A lysine projecting from a short helix, with hydrophobic side chains to one side and polar ones to the other, marked the site studied here. The target was the protein component of ribonuclease P from Gammaproteobacteria, and the binder was an antibody Fv. Structures and outcomes alike were computed, so every verdict came from a prediction rather than an assay.

Target sequence: MSAQTYGKTLRLLSPGDFKQVFDKATFRAPHQHFMLLACSNGLEHPRLGLVISKKNVRHAVNRNRIKRQVREYFRLHQQELPAIDCIFLARRGLDQVDSPTLVKQLQAQFKRLSKKALRDNP

Starting Fv: VH: QVQLQQSGAELMNPGASVKISCKSTGYNITFYRIEWVKQRPGHGLEWMGEIKELYGWLNHNEKFKGKAIFTADASSNTAYMELSSLTSEDSAVYYCARRHTPGGKLEEYWGQGTLVTVSA VL: DVLMTQTPLSLPVSLGDQASISCRSSQTLLHTNGENFFEWYLQKPGQSPKLLIYKGSNRYSGVPDRVSGSGSGTDFTLKISRVEAEDLGVYYCFQGLHWGYTFGGGTKLEIK

The two are predicted to dock like this:
């Protein structure tokens, strides 16, 4: 796994990055406790942004834990993803989901998202 | 047509708090970016922050972090801004705006403004 | 923060004149998606700001053809081909790409 890194080039950094995805969210993968939103980007790799509000995940320790899990999943699976800008949106109840379950759900939803993206931009 | 109706003018004492409302007609306001803008008398426009409640998105100008709190309520179709620890520098007109870019074409609506006056 | 510098600060005109207002950004406003996150607003006395131009050059609904925007990246220009009374007021540029969104300082378009 030493060849799979997660640096600033893989992150949504500016508000414009997030606003584009919000406005053009061509690909959606909803789930009970989170949603993935994405649009094609013009790069040669995917990027990830996180929106994990205090409203949806009250305690900072849980927000940080969830951030690490989602970022780690993305880091390890980035080569499986098309060139999309993706936002992970937390929903209520996410902090009640254990780590093995969340990883399985991430795998399912990222796979669904990738399938939609490749259909429109093979 | 969408309209944003803001609450009326407020005359406030220093140190108090005030909550300004921005009520929308039409689709649920929590689905849109709602932005807040300050304009002091004789000054230009100053962006304060934005909320998109449905996505849990909150973005503050650092200058107003701790001064202004943004919320939105789906049942009343109303966005709110609360200002705390008021001083004379908070005396201004405050605007809300609703922004949405369906298909890349921007749609934007502004409230009429709310005057807040903080007595010296 | 991104600095938005407008010139001139005041632009006195006669009705029917051409008017030109410039805005320079301290950072590029051209996103990797090819779009500029740049807008022009007009505020008439006693009124809310009104959007004129978005994405640098797109006219907002209801804005007459005599009002146009151009430029990309760091340099943007608003032009009014024939100034009418309804064009008078304060013009603001705005960036919404970088954190701490910023307005320019304003340009007052007024009668000589």
């Amino acid at each position: 796994m030493s060849a799979q890194t997660y640096g600033k080039t893989l992150r949504l950094l500016s508000p414009g990055d997030f606003k584009q995805v919000f406005d053009k969210a061509t690909f959606r993968a909803p789930h009970q406790h989170f949603m993935l939103l994405a649009c094609s980007n013009g790069l040669e790799h995917p990027r990830l942004g996180l929106v994990i509000s205090k409203k949806n995940v009250r305690h900072a320790v849980n927000r940080n834990r969830i951030k690490r899990q989602v970022r780690e999943y993305f880091r390890l699976h980035q080569q499986e993803l098309p060139a999309i800008d993706c936002i992970f949106l937390a929903r209520r109840g996410l902090d009640q989901v254990d780590s093995p379950t969340l990883v399985k759900q991430l795998q399912a939803q990222f796979k669904r998202l990738s399938k939609k993206a490749l259909r429109d931009n093979p | 047509q969408v309209q944003l109706q803001q609450s009326g003018a407020e005359l406030m004492n220093p140190g108090a708090s005030v909550k300004i409302s921005c009520k929308s007609t039409g689709y649920n306001i929590t689905f849109y970016r709602i932005e807040w803008v300050k304009q002091r008398p004789g000054h230009g426009l100053e962006w304060m922050g934005e909320i998109k409640e449905l996505y849990g998105w909150l973005n503050h100008n650092e200058k107003f972090k701790g001064k202004a709190i943004f919320t939105a309520d789906a049942s009343s179709n109303t966005a709110y801004m609360e200002l705390s620890s008021l001083t004379s520098e908070d005396s201004a007109v405050y605007y809300c705006a609703r922004r949405h870019t369906p298909g890349g074409k921007l749609e934007e609506y502004w409230g009429q403004g709310t005057l807040v006056t903080v007595s010296a | 923060d991104v600095l938005m510098t407008q010139t001139p600060l005041s632009l006195p005109v006669s009705l029917g004149d051409q008017a030109s207002i410039s805005c320079r950004s301290s950072q590029t406003l051209l996103h990797t998606n090819g779009e500029n996150f740049f807008e022009w607003y007009l505020q008439k006395p006693g009124q809310s700001p009104k959007l004129l131009i978005y994405k640098g050059s797109n006219r907002y609904s209801g804005v007459p053809d005599r009002v146009s925007g151009s430029g990309s990246g760091t340099d943007f220009t608003l032009k009014i081909s024939r100034v009418e009374a309804e064009d008078l007021g304060v013009y603001y540029c705005f960036q919404g790409l970088h954190w701490g969104y910023t307005f320019g300082g304003g340009t007052k378009l007024e009668i000589k």

Residues were numbered sequentially along each chain. Binder residues carry the prefix H: (heavy) or L: (light), and target residues have none. The helical lysine, Lys19, was initially surrounded by H:Arg33, L:Phe37, L:Gly96 and L:Tyr101. Each variant was built on and compared with the best design so far, termed the working design.

With H:p.Glu53Asp and L:p.Gly96Phe in place, the binder was predicted to underperform the working design. H:Glu53 in CDR-H2 had formed a salt bridge with Lys55, and L:Gly96 in CDR-L3 a backbone hydrogen bond with Lys19. The substitutions shortened the acid and added a bulky ring, but the variant could not be placed reliably, and neither could be blamed individually.

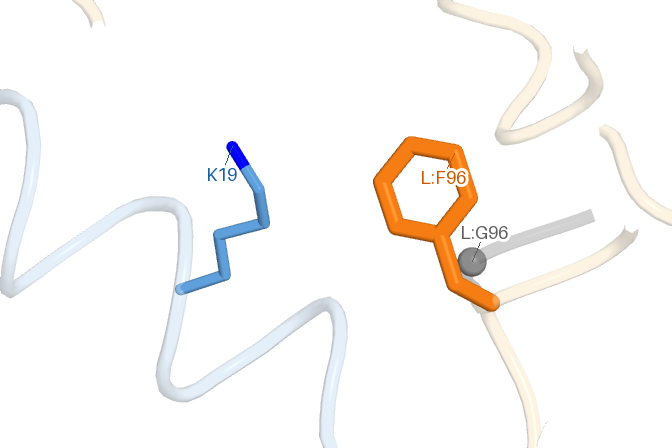
L:p.Gly96Phe beside Lys19, with the old residue in gray, the new side chain in orange and the target in blue. Dashes in these pictures mark polar contacts in a single prediction; the text goes by what most predictions agree on, which may be fewer bonds.

The next variant paired H:p.Glu53Asp with L:p.Tyr101His, which greatly hurt predicted binding. L:Tyr101 in CDR-L3 had rested against Pro15 and Lys19 and hydrogen-bonded to the latter. Histidine offered a smaller ring with less reach, although the uncertain pose left its contacts, and those of the aspartate, unknown.

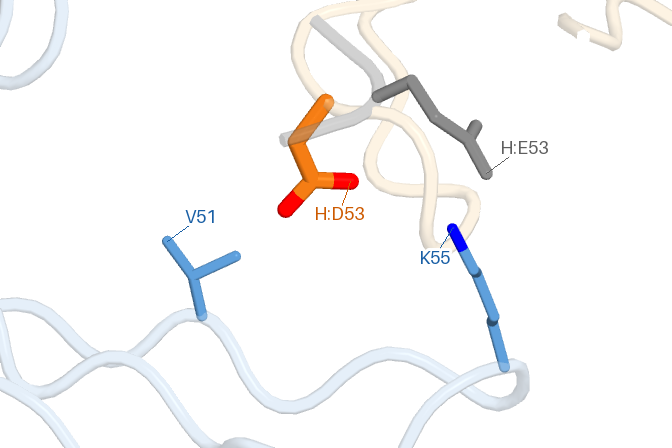
H:p.Glu53Asp near Val51 and Lys55, with the variant laid onto the earlier design's pose.

L:p.Tyr101His alone was computed to bind more loosely than the working design, again without a dependable pose. Losing the tyrosine's fit against Pro15 and Lys19 was a plausible cause. The milder decline suggested that the aspartate had added to the penalty in the preceding combination.

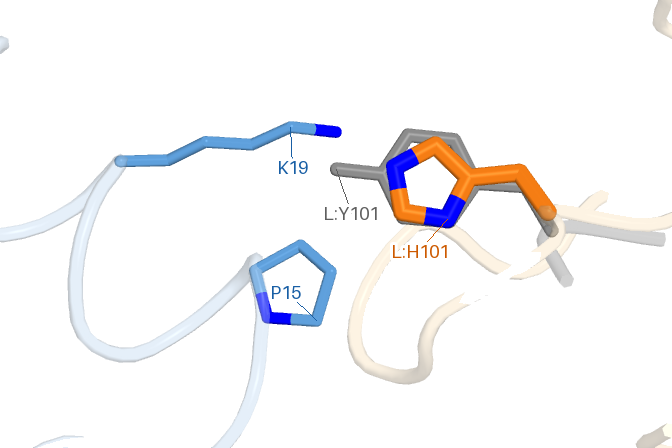
L:p.Tyr101His with Pro15 and Lys19.

Under L:p.Trp99Tyr and L:p.Tyr101Phe, the modelled interaction was strongly disfavoured. L:Trp99 had hydrogen-bonded to the Leu13 backbone and lain over Ser14 and Pro15. Both positions stayed aromatic, but one lost its indole and the other its hydroxyl. No reliable complex emerged, suggesting that aromatic character was insufficient at one or both.

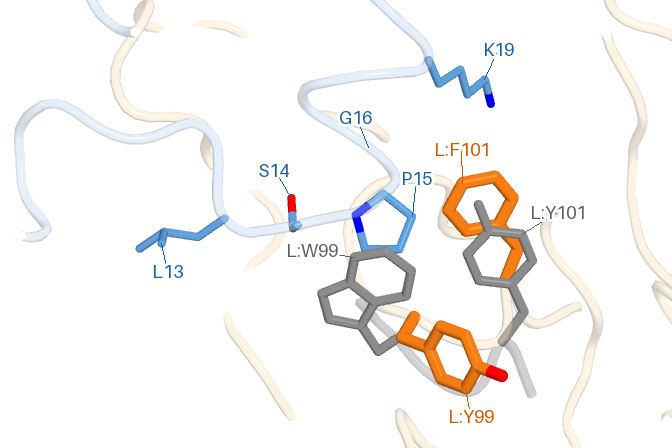
L:p.Trp99Tyr and L:p.Tyr101Phe with Leu13, Ser14, Pro15, Gly16 and Lys19.

Computationally, the binder carrying H:p.Trp57Tyr and L:p.Gly96Asn bound far less favourably than the working design. H:Trp57 in CDR-H2 had covered Phe18, Phe22 and Val51, a hydrophobic patch that a smaller, more polar ring might fill less well. Asparagine added a polar group where glycine had bonded to Lys19 through its backbone. The binding mode was unresolved, and the two effects were inseparable.

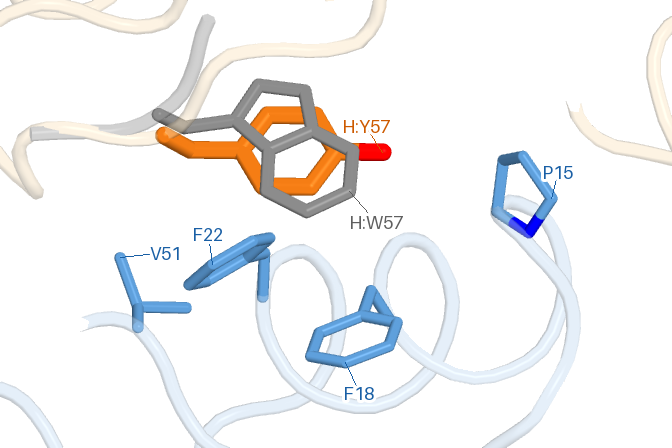
H:p.Trp57Tyr with Pro15, Phe18, Phe22 and Val51.

With L:p.Phe37Tyr and L:p.His98Ile, the binder was expected to fall far short of the working design. L:Phe37 in CDR-L1 had lain against Gly16 and Lys19, whereas L:His98 had only grazed Pro15. An added hydroxyl might have crowded the helix, or the branched isoleucine might have disturbed CDR-L3, but the pose was too uncertain to tell.

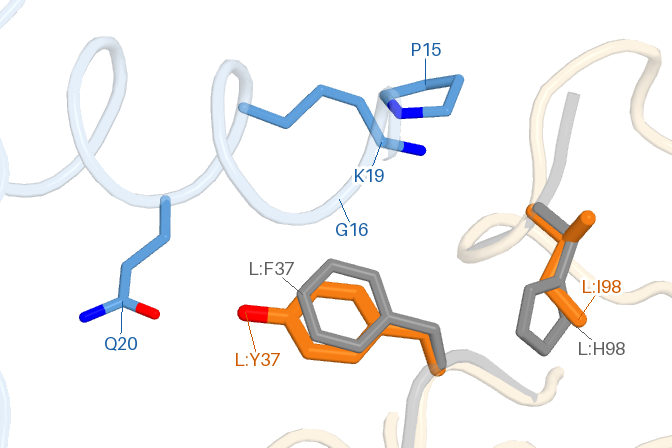
L:p.Phe37Tyr and L:p.His98Ile near Pro15, Gly16, Lys19 and Gln20, with the variant laid onto the earlier design's pose.

The substitution L:p.Tyr101Leu weakened predicted binding and left the binder without a clear placement. Leucine was hydrophobic but supplied neither a flat ring for Pro15 nor a hydrogen-bonding group for Lys19. Together with the histidine result, this suggested that the position needed tyrosine's particular shape and polarity.

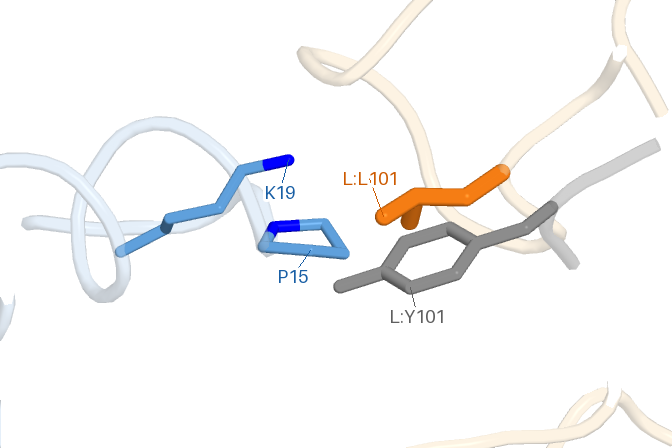
L:p.Tyr101Leu with Pro15 and Lys19.

For H:p.Lys52Arg with L:p.Asn33Arg, the prediction was a looser complex than the working design's. H:Lys52 had merely brushed Phe22, while L:Asn33 in CDR-L1 had both contacted and hydrogen-bonded to Gln20. A long cation might have suited this lysine-rich surface less well than the compact amide, although no trustworthy pose was available and neither substitution was isolated.

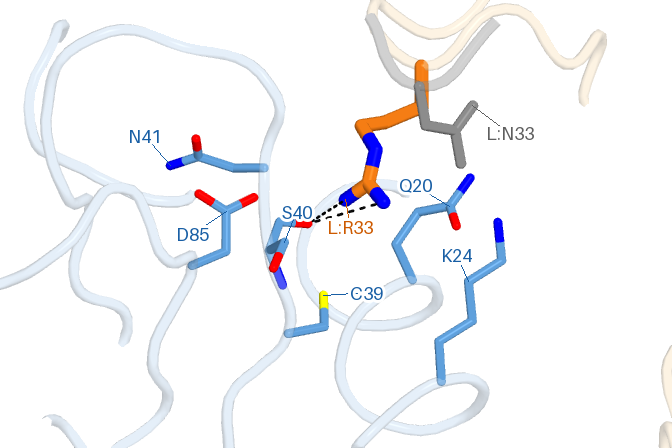
L:p.Asn33Arg with nearby target residues, including Gln20, Lys24 and Asp85.

Under H:p.Arg33Met and H:p.Glu107Asp, the computed interaction was strongly favoured. H:Arg33 in CDR-H1 had formed a salt bridge with Asp23 but had also pressed its positive charge close to Lys19. The neutral methionine instead settled against Phe22, and H:Glu50 gained a salt bridge with Lys19. Meanwhile, Lys19 lost its contact with L:Phe37 and its hydrogen bond to L:Gly96.

Position H:107 in CDR-H3 made no consistent target contact with either acid. Relieving repulsion and pairing Lys19 with a carboxylate was therefore a plausible explanation, although the methionine was not tested alone. Both substitutions entered the working design.

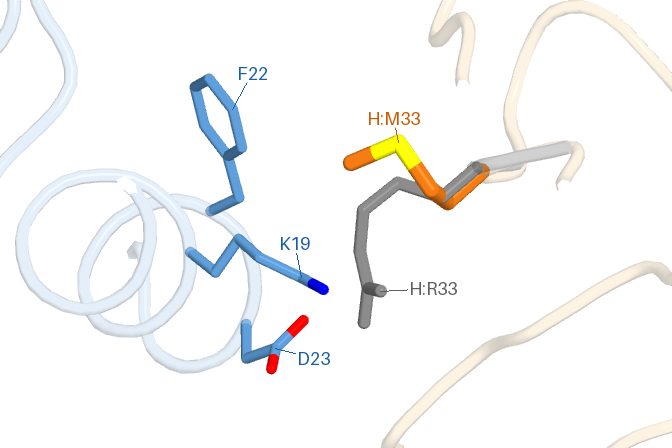
H:p.Arg33Met with Lys19, Phe22 and Asp23.

In the model, the binder carrying H:p.Tyr55Phe and H:p.Gly56Arg bound much less favourably than the new working design. H:Tyr55 had nestled against Phe22, Leu37 and Leu89, and H:Gly56 had made only glancing contact with Val51 and Ser53. The lost hydroxyl might have mattered, as might a large cation in place of a flexible glycine near Lys55. The poorly defined complex did not distinguish these possibilities.

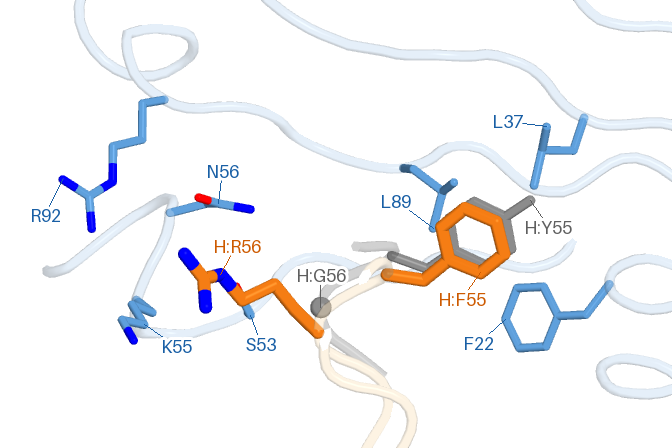
H:p.Tyr55Phe and H:p.Gly56Arg with target residues including Phe22, Leu37, Ser53, Lys55 and Leu89.

With L:p.Asn58Thr and L:p.Gly96Phe, the binder was predicted to outperform the working design. Position L:58 in CDR-L2 had no stable target contact before or after. L:Gly96 had by then only skimmed Lys19, whereas phenylalanine lay against it, as suits a ring beside a lysine's long side chain. H:Trp57 lost a contact with Pro15.

The same phenylalanine had appeared in an unfavourable pair while H:Arg33 was present, so the altered surroundings of Lys19 might have made room for it. Its accompanying substitution also differed, however, and its own contribution remained unproven. Both substitutions were carried forward.

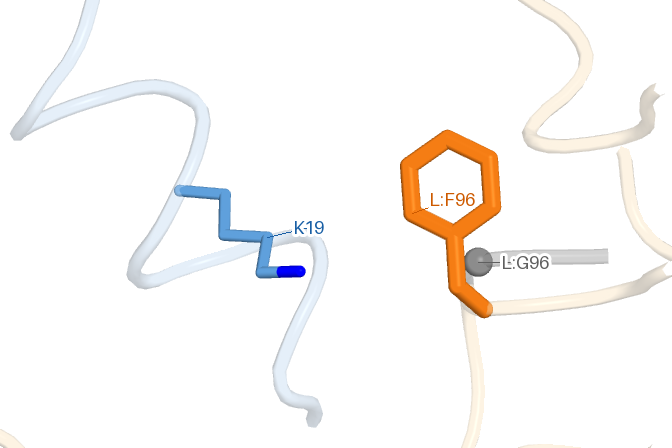
L:p.Gly96Phe with Lys19.

The combination of H:p.Glu50Gln and H:p.Glu53Gln severely hurt predicted binding. These glutamates had formed salt bridges with Lys19 and Lys55, respectively, and H:Glu53 had also leaned against Lys55. No credible pose remained. Because glutamine preserved size while removing charge, at least one of the ion pairs was probably important.

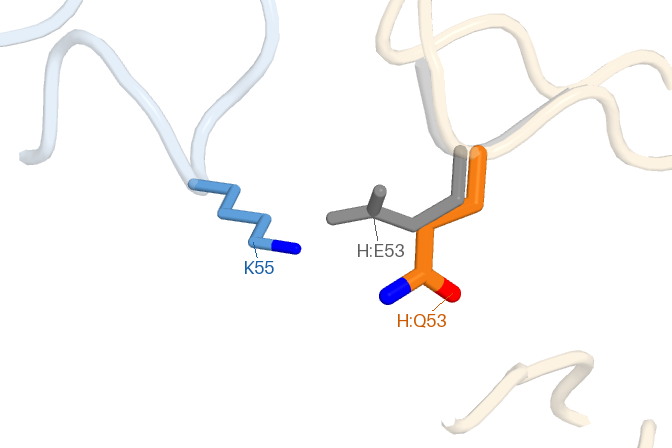
H:p.Glu53Gln with Lys55.

H:p.Glu53Asp alone was computed to bind more tightly than the working design and was retained. Aspartate kept the salt bridge with Lys55 but gave up the additional packing, so the contacts did not explain the gain. A shorter acid might have been easier to hold in position. Its presence in two unfavourable variants of the starting design suggested that any benefit depended on the surrounding sequence.

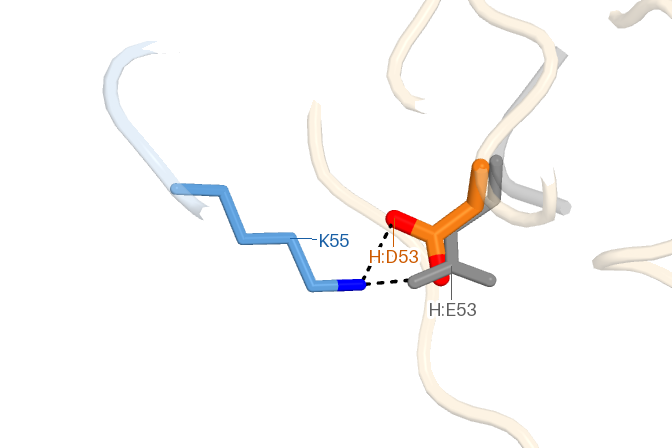
H:p.Glu53Asp with Lys55.

Under H:p.Asp53Tyr and L:p.Tyr101Trp, the predicted interaction was heavily disfavoured, and the binder's position was uncertain. The first substitution removed the charge paired with Lys55. The second replaced the hydrogen-bonding phenol beside Pro15 and Lys19 with a bulkier indole. Either could have accounted for the decline.

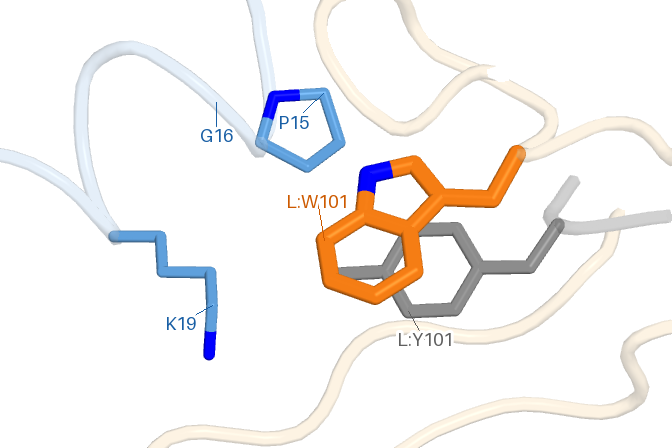
L:p.Tyr101Trp with Pro15, Gly16 and Lys19.

Computationally, the binder carrying L:p.Phe37Ile bound unfavourably compared with the working design. Phenylalanine had rested on Gly16, whereas isoleucine only grazed Gln20. Contacts between L:His31 and Gly16 and between L:Asn33 and Gln20 loosened, and L:Tyr101 lost its hydrogen bond to Lys19. New contacts from H:Met33 and H:Glu50 to Lys19, and from H:Trp57 to Pro15, evidently did not compensate. The flat ring probably helped seat the light chain against the helix.

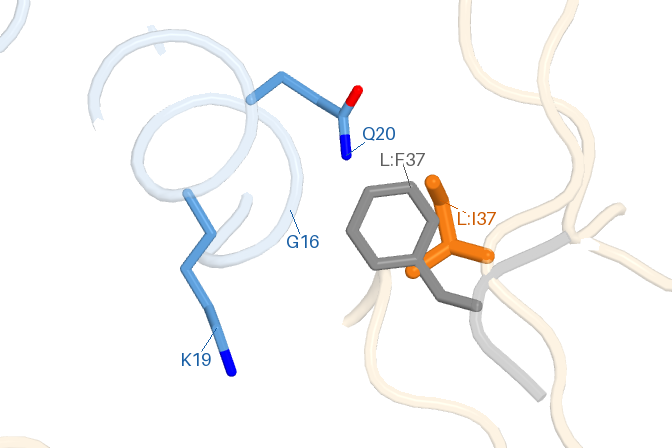
L:p.Phe37Ile with Gly16, Lys19 and Gln20.

The best design overall carried H:p.Arg33Met, H:p.Glu53Asp, H:p.Glu107Asp, L:p.Asn58Thr and L:p.Gly96Phe. It had a confidently modelled interface and was predicted to bind far better than the starting Fv.

Final Fv: VH: QVQLQQSGAELMNPGASVKISCKSTGYNITFYMIEWVKQRPGHGLEWMGEIKDLYGWLNHNEKFKGKAIFTADASSNTAYMELSSLTSEDSAVYYCARRHTPGGKLDEYWGQGTLVTVSA VL: DVLMTQTPLSLPVSLGDQASISCRSSQTLLHTNGENFFEWYLQKPGQSPKLLIYKGSTRYSGVPDRVSGSGSGTDFTLKISRVEAEDLGVYYCFQFLHWGYTFGGGTKLEIK

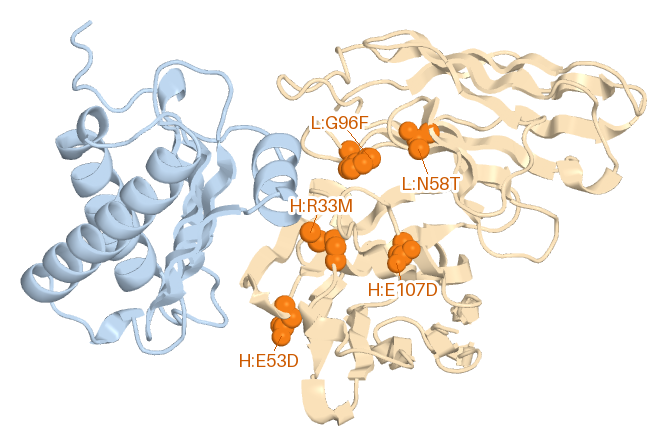
The whole final complex, with the target in pale blue, the binder in pale orange and side chains that differ from the start as orange spheres.

Taken together, the predictions favoured a binder that met the target's lysines with acids. Lys19 was paired with H:Glu35 and H:Glu50 and flanked by L:Phe96 and L:Tyr101, while Lys55 was paired with H:Asp53 and Lys24 with L:Glu35. The hydrophobic patch of Phe18, Phe22, Leu37, Val51 and Leu89 was best served by H:Tyr55 and H:Trp57, with neutral H:Met33 at its edge. The stretch from Leu13 to Gly16 suited the flat rings of L:Trp99, L:Tyr101 and L:Phe37 and a backbone hydrogen bond from L:Leu97. Asp17 and Gln20 were matched by polar L:His31 and L:Asn33.

The clearest changes to avoid, each tested singly, were histidine or leucine at L:101 and isoleucine at L:37. Paired substitutions also argued against positive charge beside Lys19, added arginines, neutralising the CDR-H2 acids and shrinking the contacting tryptophans. Even the favoured residues at H:53 and L:96 appeared in improved predictions only after the surroundings of Lys19 had changed.